The last of three consecutive tyrosines sat in the middle of the site on this target, a leucine-rich repeat-containing N-terminal plant-type domain-containing protein. A 76-residue minibinder reached that ring with both a helix and a strand.

Target: MSLDNWKPAQTYYYDFIDLSENEISGSPARFLNQTEFLVEFKAAGNKLRFDMEKLTFSKTLTTLDLSRNLGFGKVPATVAGLQTLNVSQNHLCGKLPATKFPASAFAGNDCLCGSPLSPCKV

Starting binder: MAKKRRRRRRRRFSKEFLAKFPEEIRRDIYENFFKDKGKIISAIPDDDSLYVTAEFPNGSLIYLIVRPKDEEEEEQ

The binder's third strand paired with the target strand from Y13 to D18, while its first helix lay against target W6, Y12 and that tyrosine, Y14. All structures and binding outcomes here were computed, with no experiment behind them. Each round mutated the best design so far, called the template.

## Round 1: K69N

Following K69N, the binder was predicted to bind less tightly. In the loop after strand 3, lysine had lain along target Q10 to Y13 and hydrogen-bonded to the A9 backbone. Asparagine kept only the T11 and Y12 contacts, probably for lack of reach.

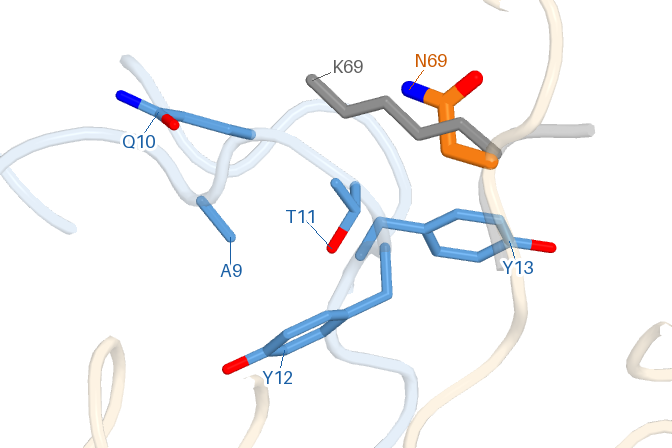
K69N beside target A9 to Y13, with the old side chain gray, the new one orange and target residues blue. The close-ups each come from a single predicted structure, whose polar contacts are dashed; the text goes by what most predictions agree on, which may be fewer bonds.

## Round 2: L64Q

The L64Q form performed far worse than the template in the prediction. Leucine on strand 3 had rested against target Y14 and I17. The mutant could not be placed reliably, but a polar amide plausibly suited that hydrophobic patch poorly.

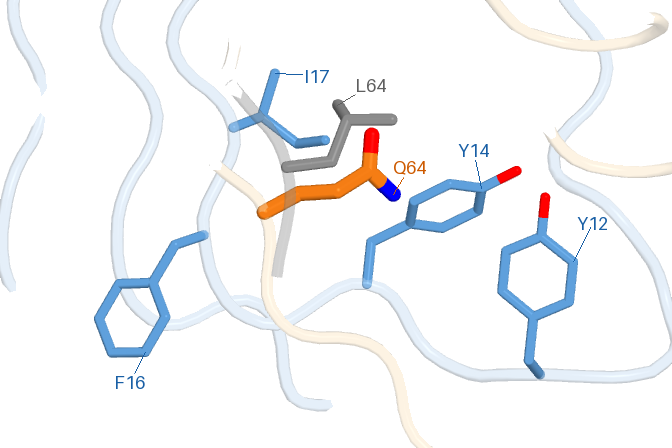
L64Q with target Y12, Y14, F16 and I17.

## Round 3: K69R

The K69R variant was expected to bind more weakly than the template. Arginine added a salt bridge to target E36 and a hydrogen bond to the Y12 backbone, while losing the packing on Q10. Those contacts did not readily explain the decline.

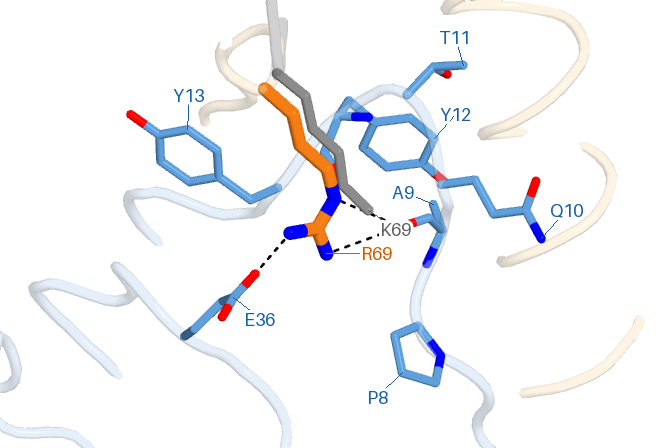
K69R with target P8 to Y13 and E36.

## Round 4: R27N, R67L, K69R

Next to the template, the variant with R27N, R67L and K69R bound worse in the model. L67 preserved the strand pairing with target Y13 but gave up the salt bridge to D15. Helix position 27 had no lasting contact. Since K69R had already hurt alone, the cost of the missing bridge remained uncertain.

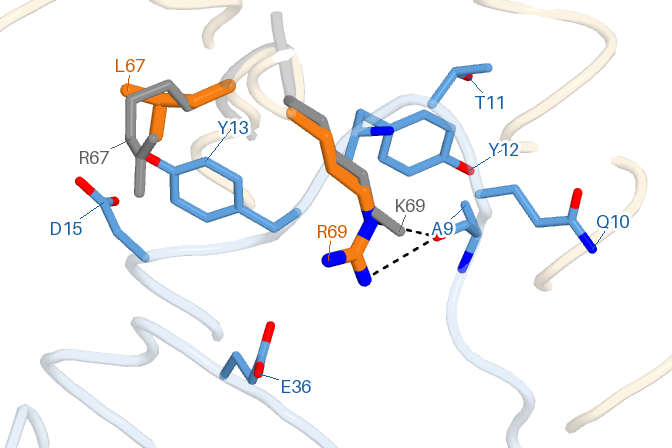
K69R and R67L with target A9 to Y13, D15 and E36.

## Round 5: F33Y, L61Y, I65Y

When F33Y, L61Y and I65Y went in, predicted affinity fell. On the helix, Y33 lost contact with target M1 and L19, perhaps because its hydroxyl disfavored nonpolar neighbors. Both strand positions kept their backbone bonds, though Y65 stopped packing against target D15. No single mutation could be blamed.

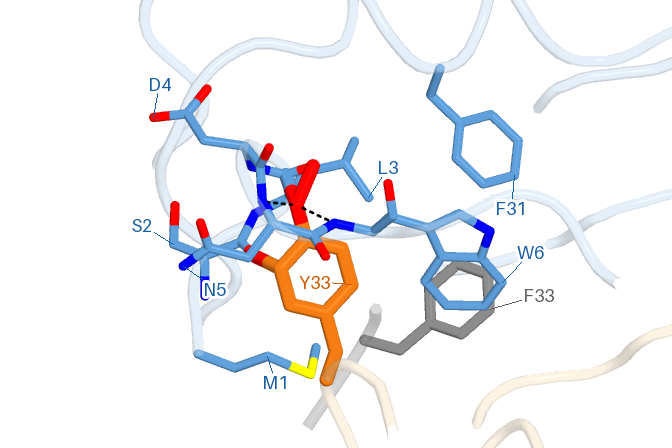
F33Y with target M1 to W6 and F31.

## Round 6: Y63L

Y63L was compared with the template, and its computed binding was judged worse. This strand position kept its backbone pairing with target D18, but its packing shifted from D18 to F16. Leucine may have been a poor neighbor for the acid.

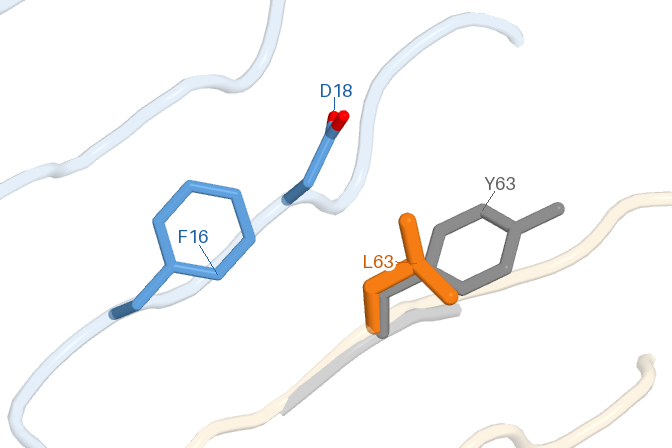
Y63L with target F16 and D18.

## Round 7: D28L, F33L, Y63F

Following D28L, F33L and Y63F, predicted binding was far weaker. L28 traded hydrogen bonds to target Y12 and Y14 for packing on W6 and Y14, and the smaller L33 lost target W6 and L19. F63 retained tyrosine's contacts, making the helix mutations the likelier causes, though neither was isolated.

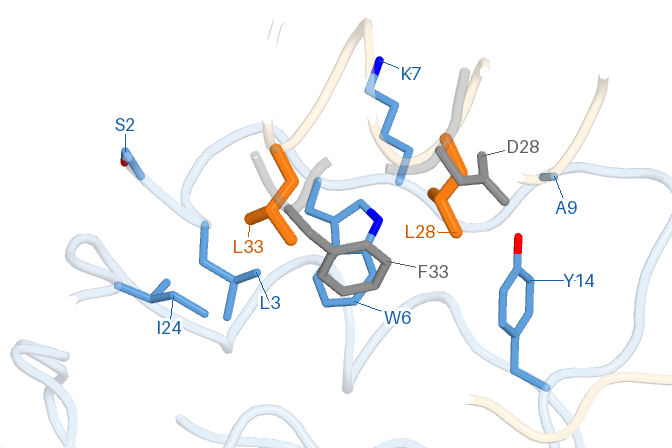
F33L and D28L with target L3, W6, A9 and Y14.

## Round 8: I25F

The I25F form performed on a par with the template in the model and was not kept. Isoleucine on the helix had packed against target Y12, which phenylalanine only grazed. Binder D28 also lost its bonds to target Y12 and Y14, without an evident net cost.

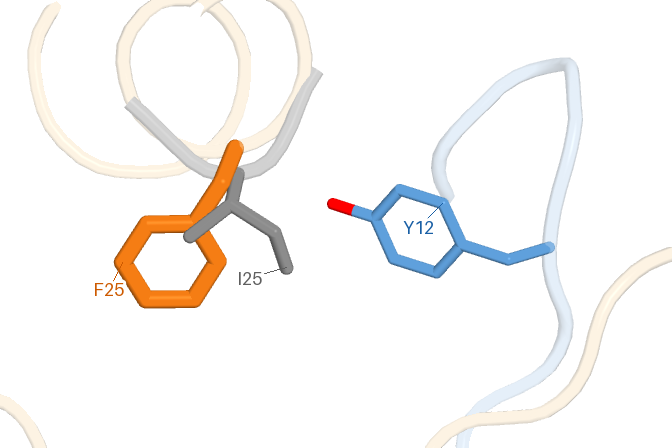
I25F with target Y12.

## Round 9: Y63A

Y63A was expected to weaken binding. The backbone pairing with target D18 survived, but the packing against it disappeared, presumably because a methyl group offered nothing to replace the ring.

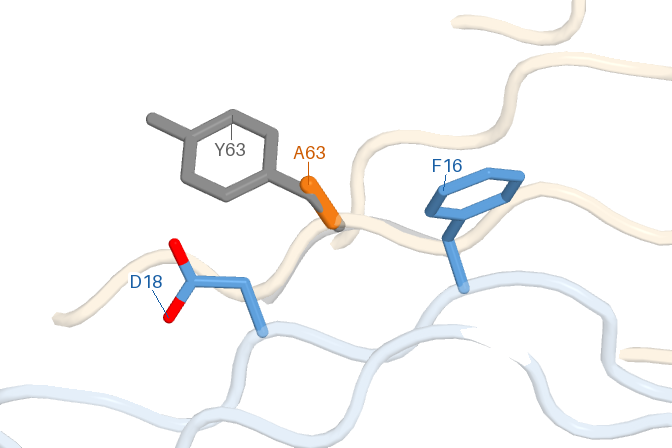
Y63A with target F16 and D18.

## Round 10: R5V, F34L, Y63K

The variant with R5V, F34L and Y63K bound better in the prediction and became the template. Loop position 5 had no stable contact either way, and helix position 34 let go of target M1 and I24. Neighboring binder F33 gained target I17 and lost L3.

K63 kept only the backbone pairing with target D18, as alanine had. Its positive charge may have complemented that acid, but no salt bridge appeared, and the credit could not be divided among the three mutations.

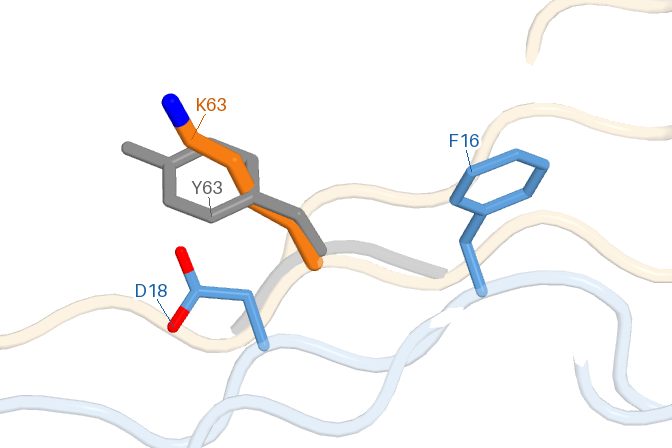
Y63K with target F16 and D18.

## Round 11: F56Y

With F56Y in the binder, predicted affinity held, and the template stayed. On strand 2, tyrosine settled against target N22, which phenylalanine had only brushed. Binder F33 meanwhile lost target I17, possibly offsetting the gain.

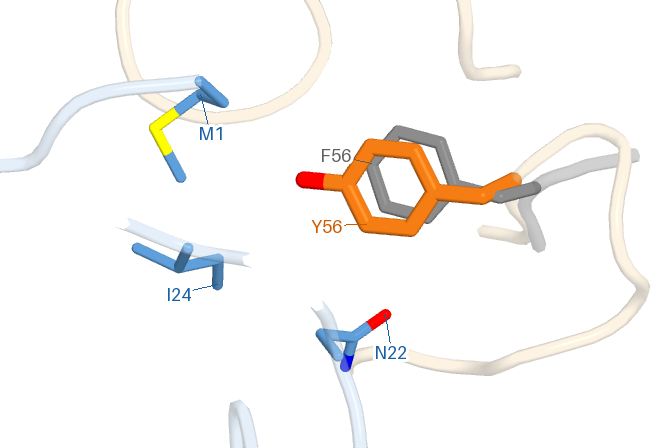
F56Y with target M1, N22 and I24.

## Round 12: D28N

The computed binding of D28N was judged better, and it was carried forward. Aspartate had packed against and hydrogen-bonded to target Y12. Asparagine instead bonded to target Y14 and the K7 backbone, and touched A9. An amide can donate hydrogen bonds as well as accept them, which probably suited this loop. A helical turn away, binder E24 gained bonds to the backbone of target Q10 and T11.

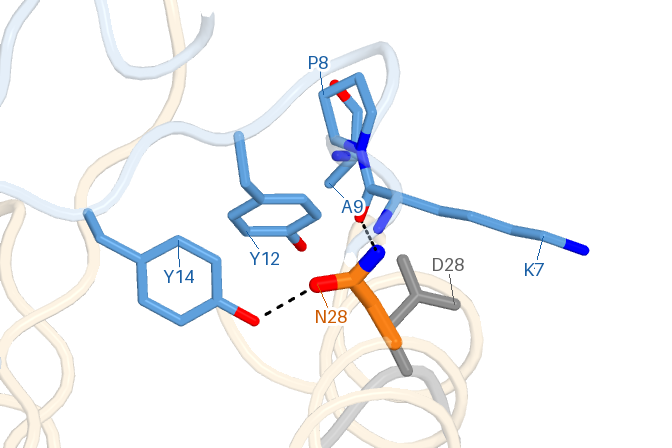
D28N with target K7, A9, Y12 and Y14.

## Round 13: E24L

Following E24L, the binder was predicted to bind far less tightly. Glutamate had hydrogen-bonded to target Q10 and T11, whereas leucine merely skimmed T11 and Y12. Binder I25 and I29 also came off target Y14, suggesting that the glutamate had helped seat the helix.

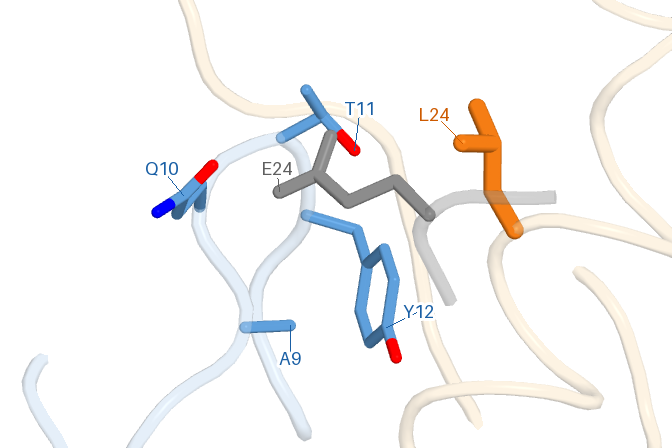
E24L with target A9 to Y12.

## Round 14: I25V, L61V, L64E

The form with I25V, L61V and L64E performed far worse in the model. The shorter V25 lost target Y14, while V61 kept its backbone bond to target N22. E64 still lay on target Y14 and I17, but now brought a charge to a hydrophobic surface. That was a likely penalty, though not separable here.

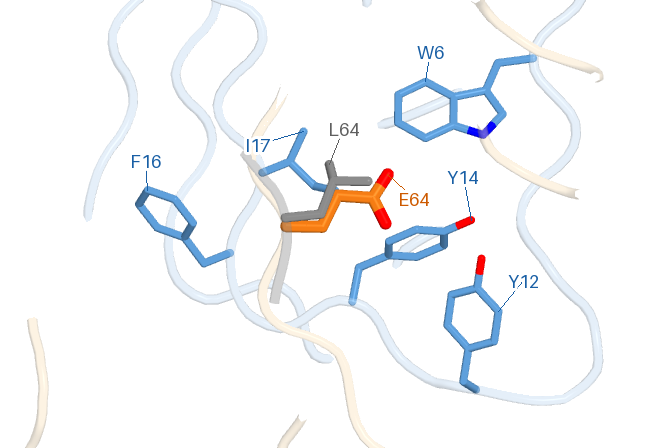
L64E with target W6, Y12, Y14, F16 and I17.

## Round 15: K35G

K35G was expected to bind just as tightly as the template and was not adopted. Neither residue at this loop position made lasting contact with the target, which fit the neutral result.

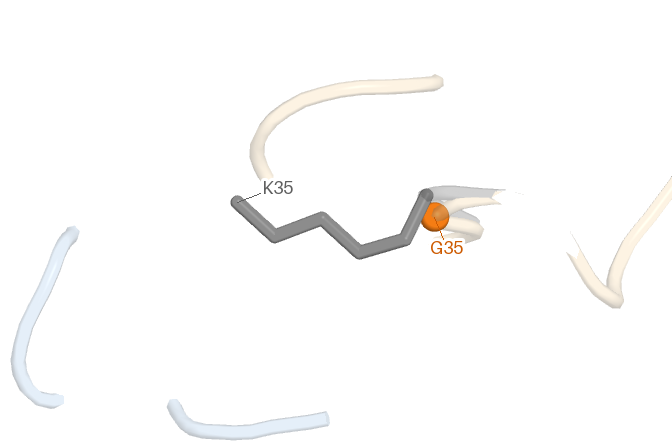
K35G, with no target residue near enough to draw.

## Round 16: E24L, I40V, S60T

Next to the template, the variant with E24L, I40V and S60T showed far worse modelled binding. L24 again lost the bonds to target Q10 and T11. On strand 3, T60 replaced a hydrogen bond to target N22 with packing, while position 40 on strand 1 stayed out of the interface. Judging by round 13, E24L could have sufficed.

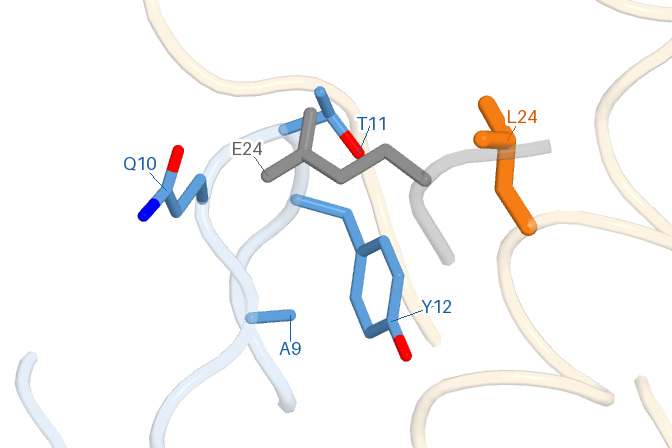
E24L beside target A9, Q10, T11 and Y12.

## Round 17: E24L, I44T, E74Y

When E24L, I44T and E74Y went in, predicted affinity fell sharply. Neither strand position 44 nor loop position 74 engaged the target consistently. The bonds from position 24 vanished again, along with the packing of binder I25 and I29 on target Y14, pointing to E24L.

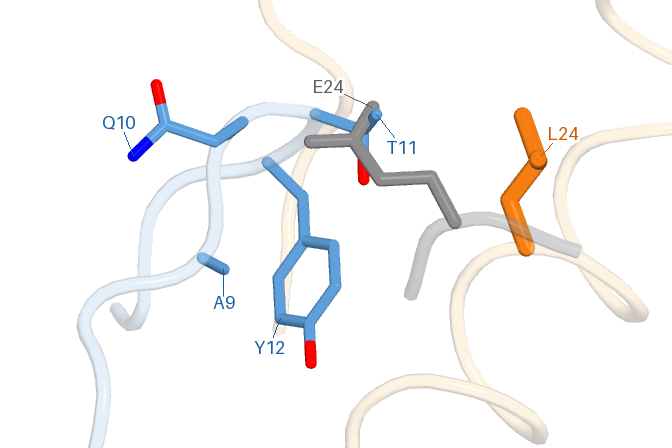
E24L near target A9 to Y12.

## Round 18: L64E

The computed binding of L64E alone was judged far worse. Glutamate kept target Y14 but lost I17, and binder I25, I29 and F33 all lost their hold on Y14. Burying a carboxylate is costly and apparently disturbed the surrounding cluster, which could also account for round 14.

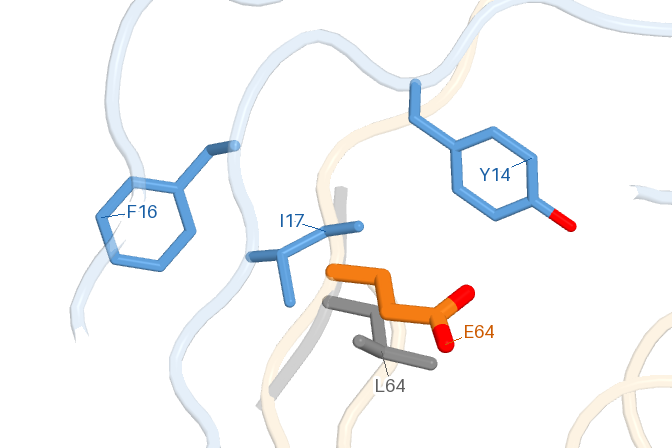
L64E with target Y14, F16 and I17.

## What the target wanted

The best design came from round 12 and carried R5V, D28N, F34L and Y63K. It was predicted to bind far better than the start, with a confidently modelled interface.

Final binder: MAKKVRRRRRRRFSKEFLAKFPEEIRRNIYENFLKDKGKIISAIPDDDSLYVTAEFPNGSLIKLIVRPKDEEEEEQ

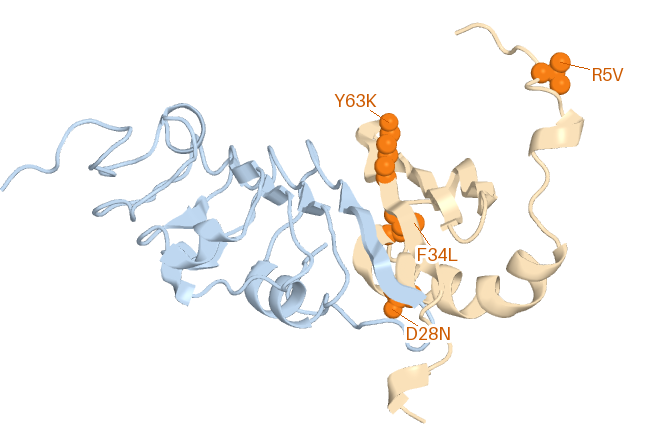
The final complex, with the target pale blue, the binder pale orange and side chains that differ from the start as orange spheres.

The predictions favored a binder strand paired along target Y13 to D18, with hydrophobic L64 against target Y14 and I17, and binder I25, I29, F33 and V66 gathered around the same tyrosine. Facing the target's K7 to T11 loop, they favored hydrogen-bonding side chains: glutamate at 24, asparagine at 28 and lysine at 69. The best design also kept R67 opposite target D15 and placed lysine beside D18, though neither was tested alone.

The predictions argued most strongly against glutamine or glutamate at binder position 64 and leucine at 24, as well as the combination that put leucines at 28 and 33. Leucine or alanine at 63 and asparagine or arginine at 69 carried smaller but clear predicted penalties.